User: The target is an SH3 domain-containing protein from Betaproteobacteria, possibly just one domain of it: MIVSIDFSLFSSPTKAYGNVTGDICIDGSVQVGDDVRILQPEEGDWFTGSLKVISISKIPGDSKLLIGLQDVVTRTPEDAARLCFRFKREIGWFCDVYD

The starting binder is a nanobody: QVQLVESGGGLVQAGGSLRLSCAASGRTDDAYAFGWFRQAQGKEREFVATIRVRFGGPYYTNSVKGRFTISRDDATNTVYLQMNSLKPEDTAIYYCAALEYFPGRRLTSANDYDYWGQGTQVTVSS

Modelled complex:
């Protein structure tokens, strides 16, 4: 089934970098606590490519579910920017980068 | 479908503090995020702070970081803006806004917010 996803991207544990949204196809049902693979991990990567489902809600006026995923915390703004680029280019997701 | 009413504005001296409140009513379950925006005389409405309802930390425009805090009380459907160390350049009409989820919406863009309060005046004298 097609679902919408949403999570935050941090450039440090306390500094928000942006918000990531997009659609993904999931086989079967989804539950809070499930892992969702969103990117293929690269060798030696600090990011595993999977995020846990932390919330499931309805989108008003839409049949798709909104799946809140675990936030991604990078160590630097440069790493956050690199991930946003991959989300946009490899998957076509929207990255709302904060100022 | 979501009604927003701001309160707590007023006149304060530089260095002072105010707490703004935004009471949300109606179909508040439709709100994905809340934001505070401000408009100084003769200027465009600008982003101040945003908070998502379900998760994620708040985000602030650079000029207010460390001085302003956005928070939300789920039990009362109220969003707050605690403003400390106020400066004359913080003088503006402050607006509360709410945004429904839609792919590609920006939390920091006033044009993407669906519901708006009437505004409350904050005046900071030197």
């Amino acid at each position: 089934m097609i679902v919408s996803i949403d999570f935050s991207l941090f450039s440090s544990p306390t500094k928000a970098y942006g918000n990531v949204t997009g659609d993904i196809c999931i086989d079967g049902s989804v539950q809070v606590g499930d892992d969702v693979r969103i990117l293929q991990p690269e060798e030696g990567d600090w990011f595993t490519g999977s995020l846990k489902v932390i919330s499931i809600s309805k989108i008003p006026g839409d049949s798709k579910l909104l799946i809140g995923l675990q936030d991604v915390v990078t160590r630097t703004p440069e790493d956050a920017a690199r991930l946003c680029f991959r989300f946009k280019r490899e998957i076509g997701w929207f990255c709302d980068v904060y100022d | 479908q979501v009604q927003l009413v701001e309160s707590g504005g007023g006149l304060v001296q530089a260095g002072g503090s105010l707490r703004l409140s935004c009471a949300a009513s109606g179909r508040t379950d439709d709100a994905y995020a809340f934001g505070w925006f401000r408009q100084a005389q003769g200027k465009e409405r600008e982003f101040v702070a945003t908070i998502r309802v379900r998760f994620g930390g708040p985000y602030y425009t650079n000029s207010v970081k460390g001085r302003f805090t956005i928070s939300r009380d789920d039990a009362t459907n109220t969003v707050y803006l605690q403003m400390n160390s106020l400066k004359p350049e913080d003088t503006a009409i402050y607006y509360c806004a709410a945004l429904e989820y839609f792919p590609g919406r920006r939390l920091t863009s006033a044009n993407d917010y669906d519901y708006w309060g009437q505004g409350t005046q904050v005046t900071v004298s030197s």

What is the site like?

Expert: It lies mostly on target strands, mixing polar residues such as D6, N19, T21 and D96 with hydrophobic ones such as I54, L66 and F94, and extends into loops at P13, P60 and Y98. Nothing here is measured: all structures and outcomes are computed predictions. Numbering is sequential along each chain, not by an antibody scheme. The best design so far is the parent sequence, initially the starting nanobody, which has no reliable pose on the target.

User: The first round mutates the binder's CDR3 with Y101->T. Is that a stronger or weaker binder?

Expert: Weaker, by prediction. A small polar side chain replaces an aromatic one, but neither version docks convincingly, so contacts cannot explain the drop.

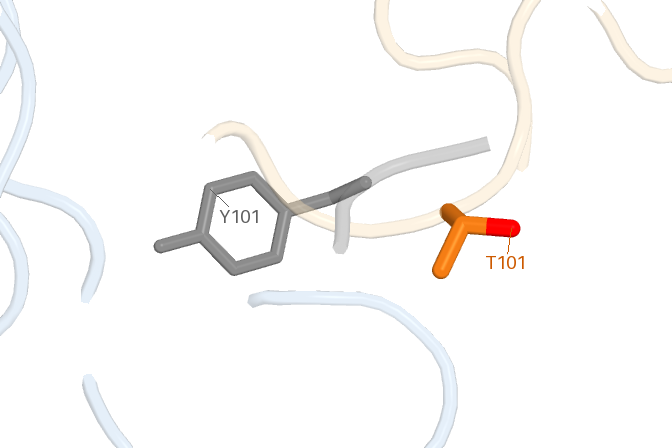
Y101->T, with the old binder overlaid on the new pose and the usual colours of gray for old, orange for new and blue for target residues, none close enough to draw here. Here and below, any dashes link polar atoms that lie close in one sampled model; the text goes by what most predictions agree on, which may be fewer bonds.

User: Would R52->H, in CDR2, bind better or worse?

Expert: Worse, the prediction says. Histidine is shorter and mostly uncharged, though with both poses uncertain, no lost contact can be named.

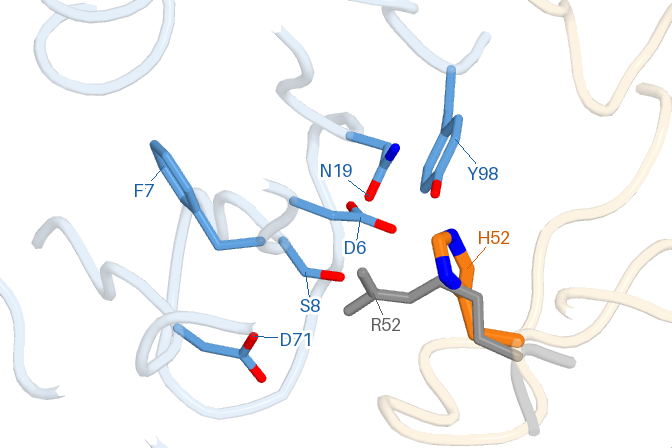
R52->H near target D6, S8, N19 and D71.

User: How would affinity compare with R52->S?

Expert: It is predicted to be lower. Serine gives up both reach and charge, and the binder's placement remains unresolved.

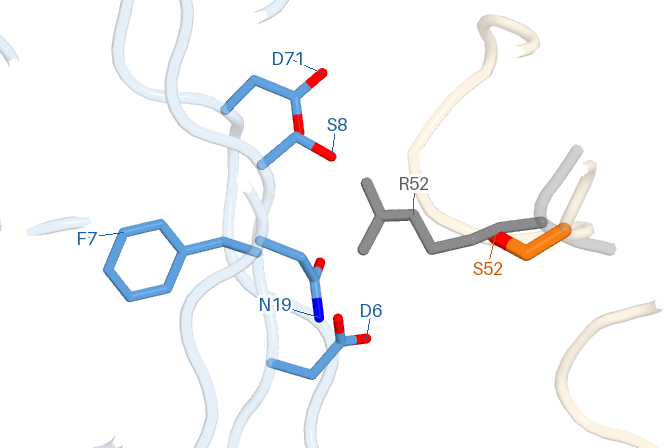
R52->S near target D6, S8, N19 and D71.

User: Is R52->N together with R106->I, in CDR3, stronger or weaker?

Expert: Weaker, as modelled. Both positions lose a positive charge, no dependable pose emerges, and their effects cannot be separated.

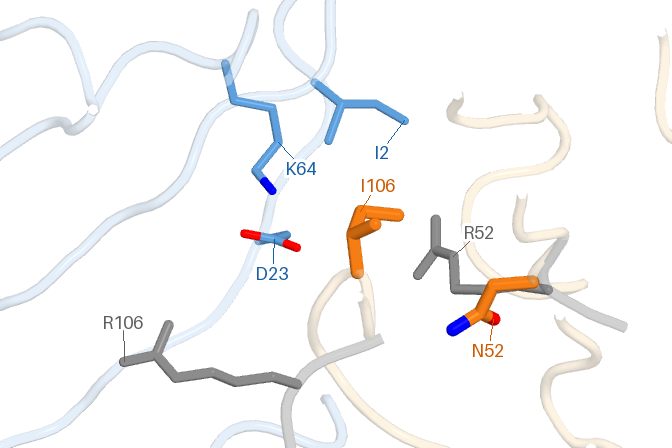
R52->N and R106->I, with the old binder overlaid on the new pose, and target I2, D23 and K64.

User: Should I order R105->I, in CDR3?

Expert: Predicted binding improves, and this becomes the parent sequence. The binder now adopts a definite pose, with I105 just grazing target T21, F94 and D96. Such light contact hardly explains the gain; removing a long, charged side chain may let the loop settle against the strands.

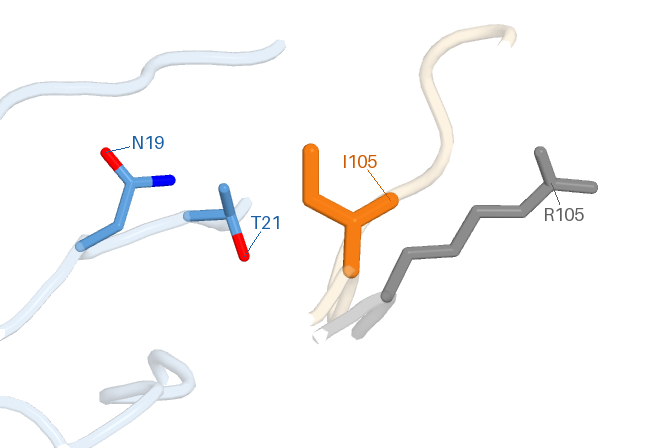
R105->I near target N19 and T21.

User: What does Y101->M do to affinity?

Expert: Computed affinity is far lower. The parent's Y101 rests against target S4, T21, I59 and L66 and hydrogen-bonds to the backbone of I5. With methionine the pose becomes uncertain, suggesting that a flexible hydrophobic chain cannot stand in for tyrosine.

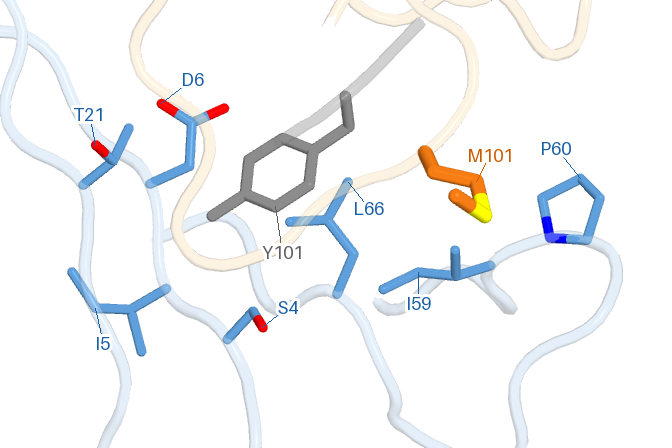
Y101->M among target S4, I5, T21, I59 and L66.

User: Is Y101->V stronger or weaker?

Expert: Much weaker in the prediction, with no trustworthy pose. Valine is hydrophobic but probably too short to span the surface tyrosine covers.

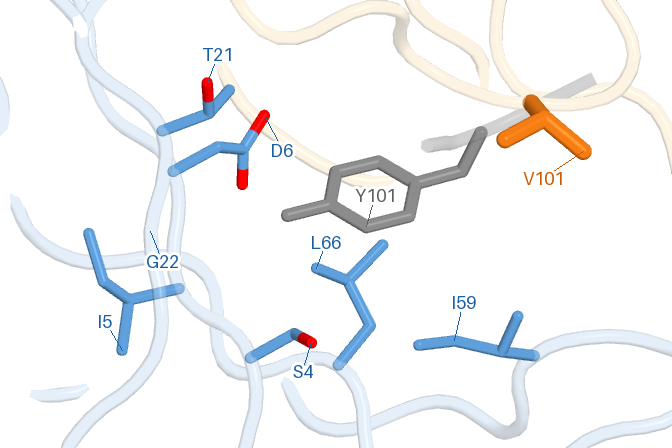
Y101->V, overlaid on the parent's pose, with target S4, T21, I59 and L66.

User: Does R106->Y bind better or worse?

Expert: Expected binding drops sharply. Binder R106 lies against target F94 and D96, and tyrosine leaves the docking unresolved. A flexible, positive side chain may suit that acidic neighbourhood better than a rigid ring.

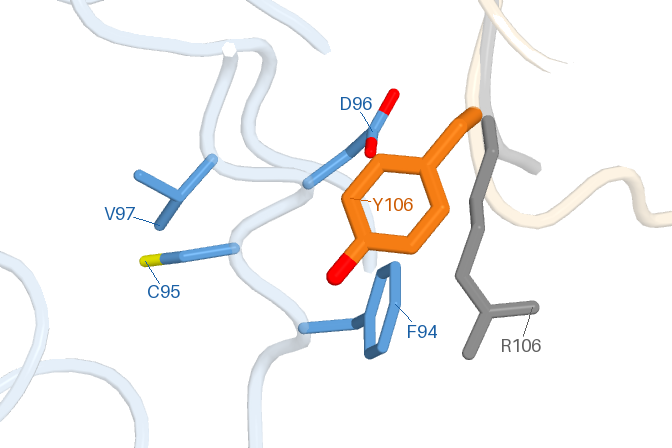
R106->Y, overlaid on the parent's pose, with target F94 and D96.

User: Imagine only Y101->K changes. How does affinity compare?

Expert: It is predicted to be much lower. Tyrosine's packing gives way to an uncertain pose, plausibly because lysine removes the ring and brings charge beside hydrophobic target I59 and L66.

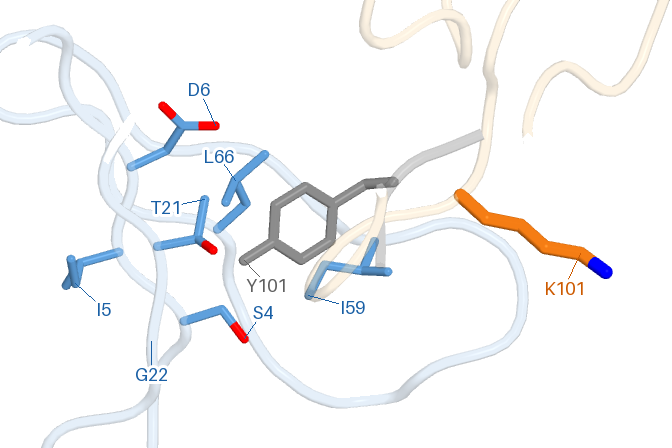
Y101->K among target S4, T21, I59 and L66.

User: Is Y59->I, in CDR2, stronger or weaker?

Expert: Weaker, as computed. Binder Y59 leans on target A16 and Y98, whereas the isoleucine variant has no settled pose. The shorter, branched side chain may not bridge them.

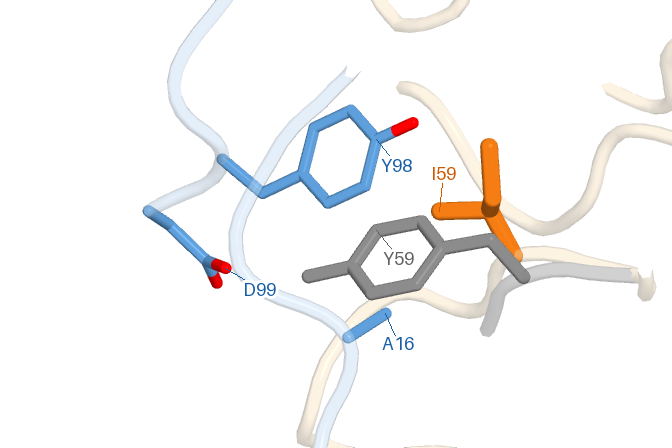
Y59->I near target A16, Y98 and D99.

User: If I order Y101->F, should I expect better or worse binding?

Expert: Better, by prediction, so it joins R105->I in the parent sequence. Phenylalanine keeps the packing against target S4, T21, I59 and L66 while giving up the hydrogen bond to the I5 backbone. Since threonine, methionine, valine and lysine all fare worse than tyrosine, the ring seems to be what matters. The hydroxyl's bond may not repay the cost of shedding water.

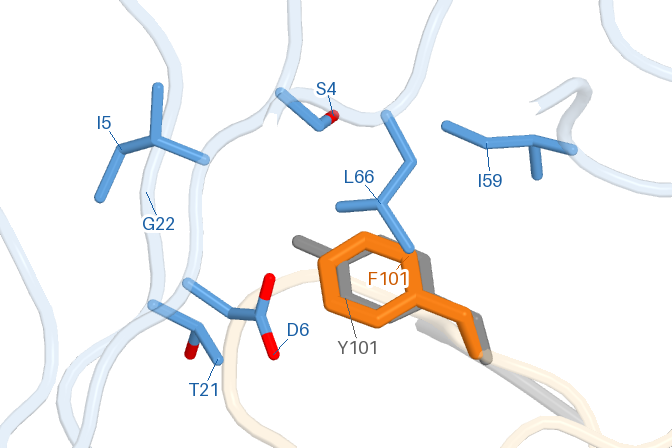
Y101->F among target S4, I5, T21, I59 and L66.

User: What happens to affinity with T108->V, in CDR3?

Expert: Modelled affinity falls a long way. Threonine touches target Y98, while valine makes no lasting contact. Binder F55 also loses target I54, and binder L107 loses target N19. Valine has nearly the same shape, so threonine's hydroxyl may help position the loop and, through it, the wider interface.

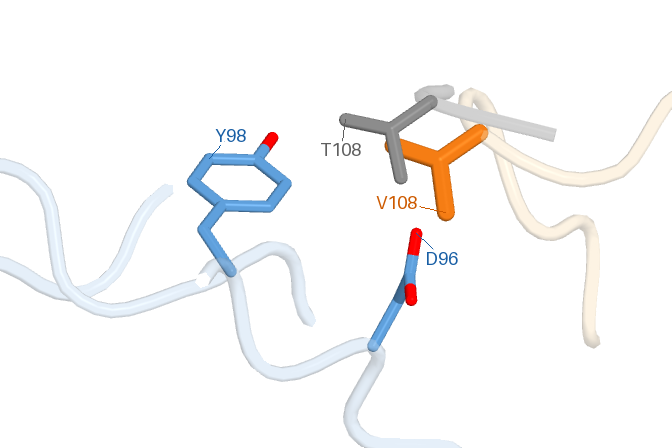
T108->V near target D96 and Y98.

User: Is Y59->F stronger or weaker?

Expert: Far weaker, the prediction says. The ring still meets target Y98 but no longer A16. With isoleucine also unfavorable, this position seems to need the whole tyrosine, although that one lost contact hardly accounts for so large a drop.

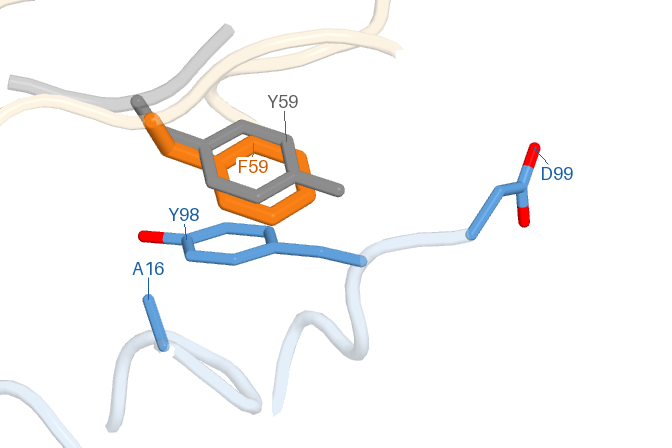
Y59->F near target A16, Y98 and D99.

User: Would G104->F, in CDR3, bind better or worse?

Expert: Much worse, as modelled. The backbone of binder G104 hydrogen-bonds to target T21, and with phenylalanine no clear pose remains. That close approach probably leaves little room for a side chain.

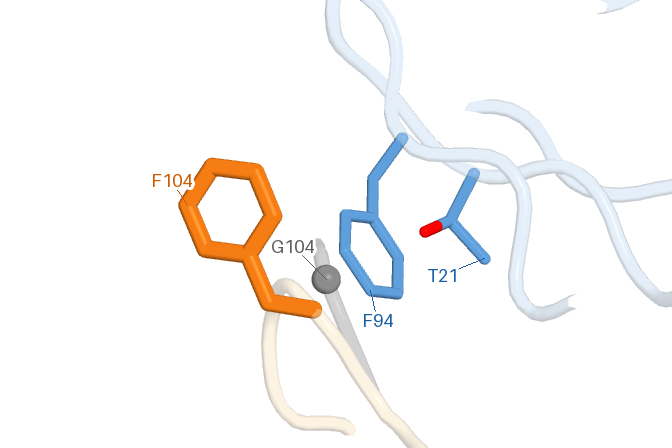
G104->F, overlaid on the parent's pose, with target T21 and F94.

User: How does affinity compare with P103->N plus L107->Q, both in CDR3?

Expert: Predicted affinity is far lower. Binder P103 only skims target S4, T21, G22, D23 and K64, while L107 presses against target N19 and makes a backbone hydrogen bond to D96. The variant cannot be placed reliably. Losing proline's rigidity or leucine's packing could be responsible, but neither mutation is tried alone.

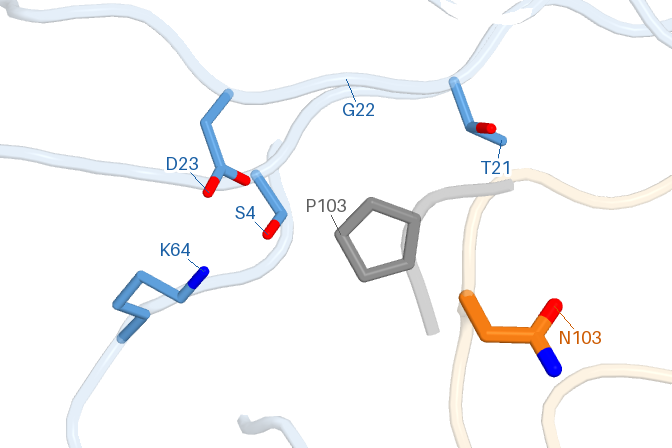
P103->N, overlaid on the parent's pose, with target S4, T21, G22, D23 and K64.

User: Is G104->L with R106->N stronger or weaker?

Expert: Much weaker, by prediction. The pose becomes uncertain, and with it G104's bond to target T21 and R106's contacts with target F94 and D96. This echoes the single mutations at both positions, without showing which matters more here.

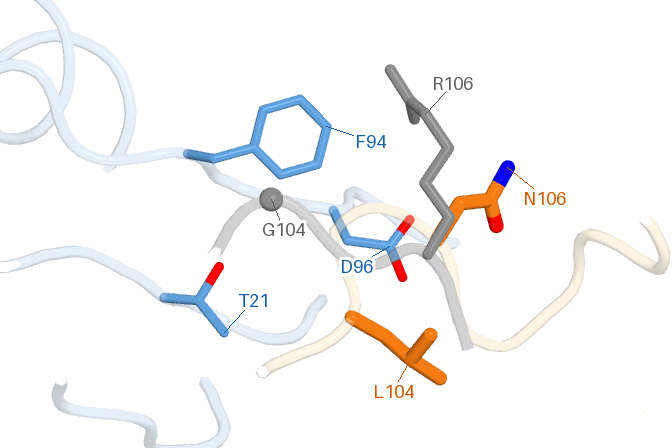
G104->L and R106->N, overlaid on the parent's pose, with target T21, F94 and D96.

User: Should I order Y32->R, in CDR1?

Expert: Its computed binding is far worse. Binder Y32 hydrogen-bonds to target D6 and sits against D6 and L66; the arginine variant finds no convincing pose. Arginine could in principle pair with an aspartate, but tyrosine's mix of ring and hydroxyl seems to fit this spot better.

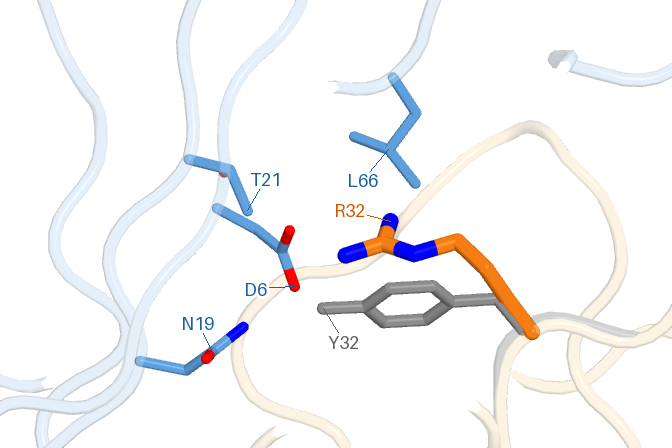
Y32->R, overlaid on the parent's pose, with target D6, N19, T21 and L66.

User: What about affinity with R52->K and G57->R, both in CDR2?

Expert: Predicted affinity is higher, and both enter the parent sequence. Binder R52 forms salt bridges with target D6 and D71 and hydrogen bonds with S8 and N19; lysine keeps all but the D71 bridge. G57 has no persistent contact, whereas R57 lies against target F10 and hydrogen-bonds to the backbone of P13. That added reach may help, but the gain belongs to the pair.

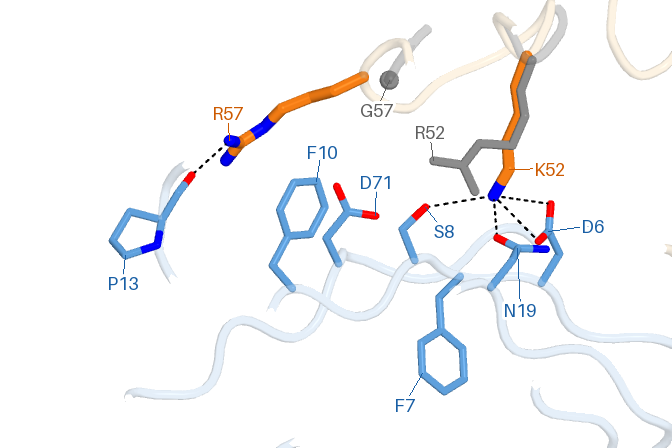
R52->K and G57->R with target D6, S8, F10, P13, N19 and D71.

User: Which design is best overall?

Expert: The one carrying R52->K, G57->R, Y101->F and R105->I. It is predicted to bind far better than the start, with moderate confidence in its interface: QVQLVESGGGLVQAGGSLRLSCAASGRTDDAYAFGWFRQAQGKEREFVATIKVRFGRPYYTNSVKGRFTISRDDATNTVYLQMNSLKPEDTAIYYCAALEFFPGIRLTSANDYDYWGQGTQVTVSS

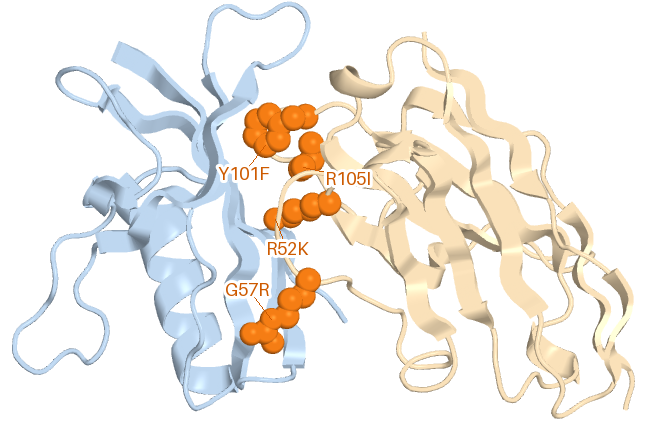
The final complex, with the target pale blue, the binder pale orange and side chains that differ from the start as orange spheres.

User: What does this target want from a binder?

Expert: In CDR3, the predictions favor an aromatic ring at 101, preferably phenylalanine, against target I59 and L66. They favor glycine at 104 beside target T21, isoleucine over arginine at 105, arginine at 106 by target D96, and threonine at 108 against target Y98. Binder P103 and L107 are worth keeping, though tested only together.

In CDR1 and CDR2, they favor tyrosine at 32 by target D6 and at 59 by target Y98, plus a positive residue at 52 facing target D6, best as lysine paired with arginine at 57. Binder D30, R54, F55 and E100 add packing but are untested.

The predictions argue against non-aromatic residues at 101, bulk at 104, neutral residues at 52, and removing the hydroxyl at 59 or 108.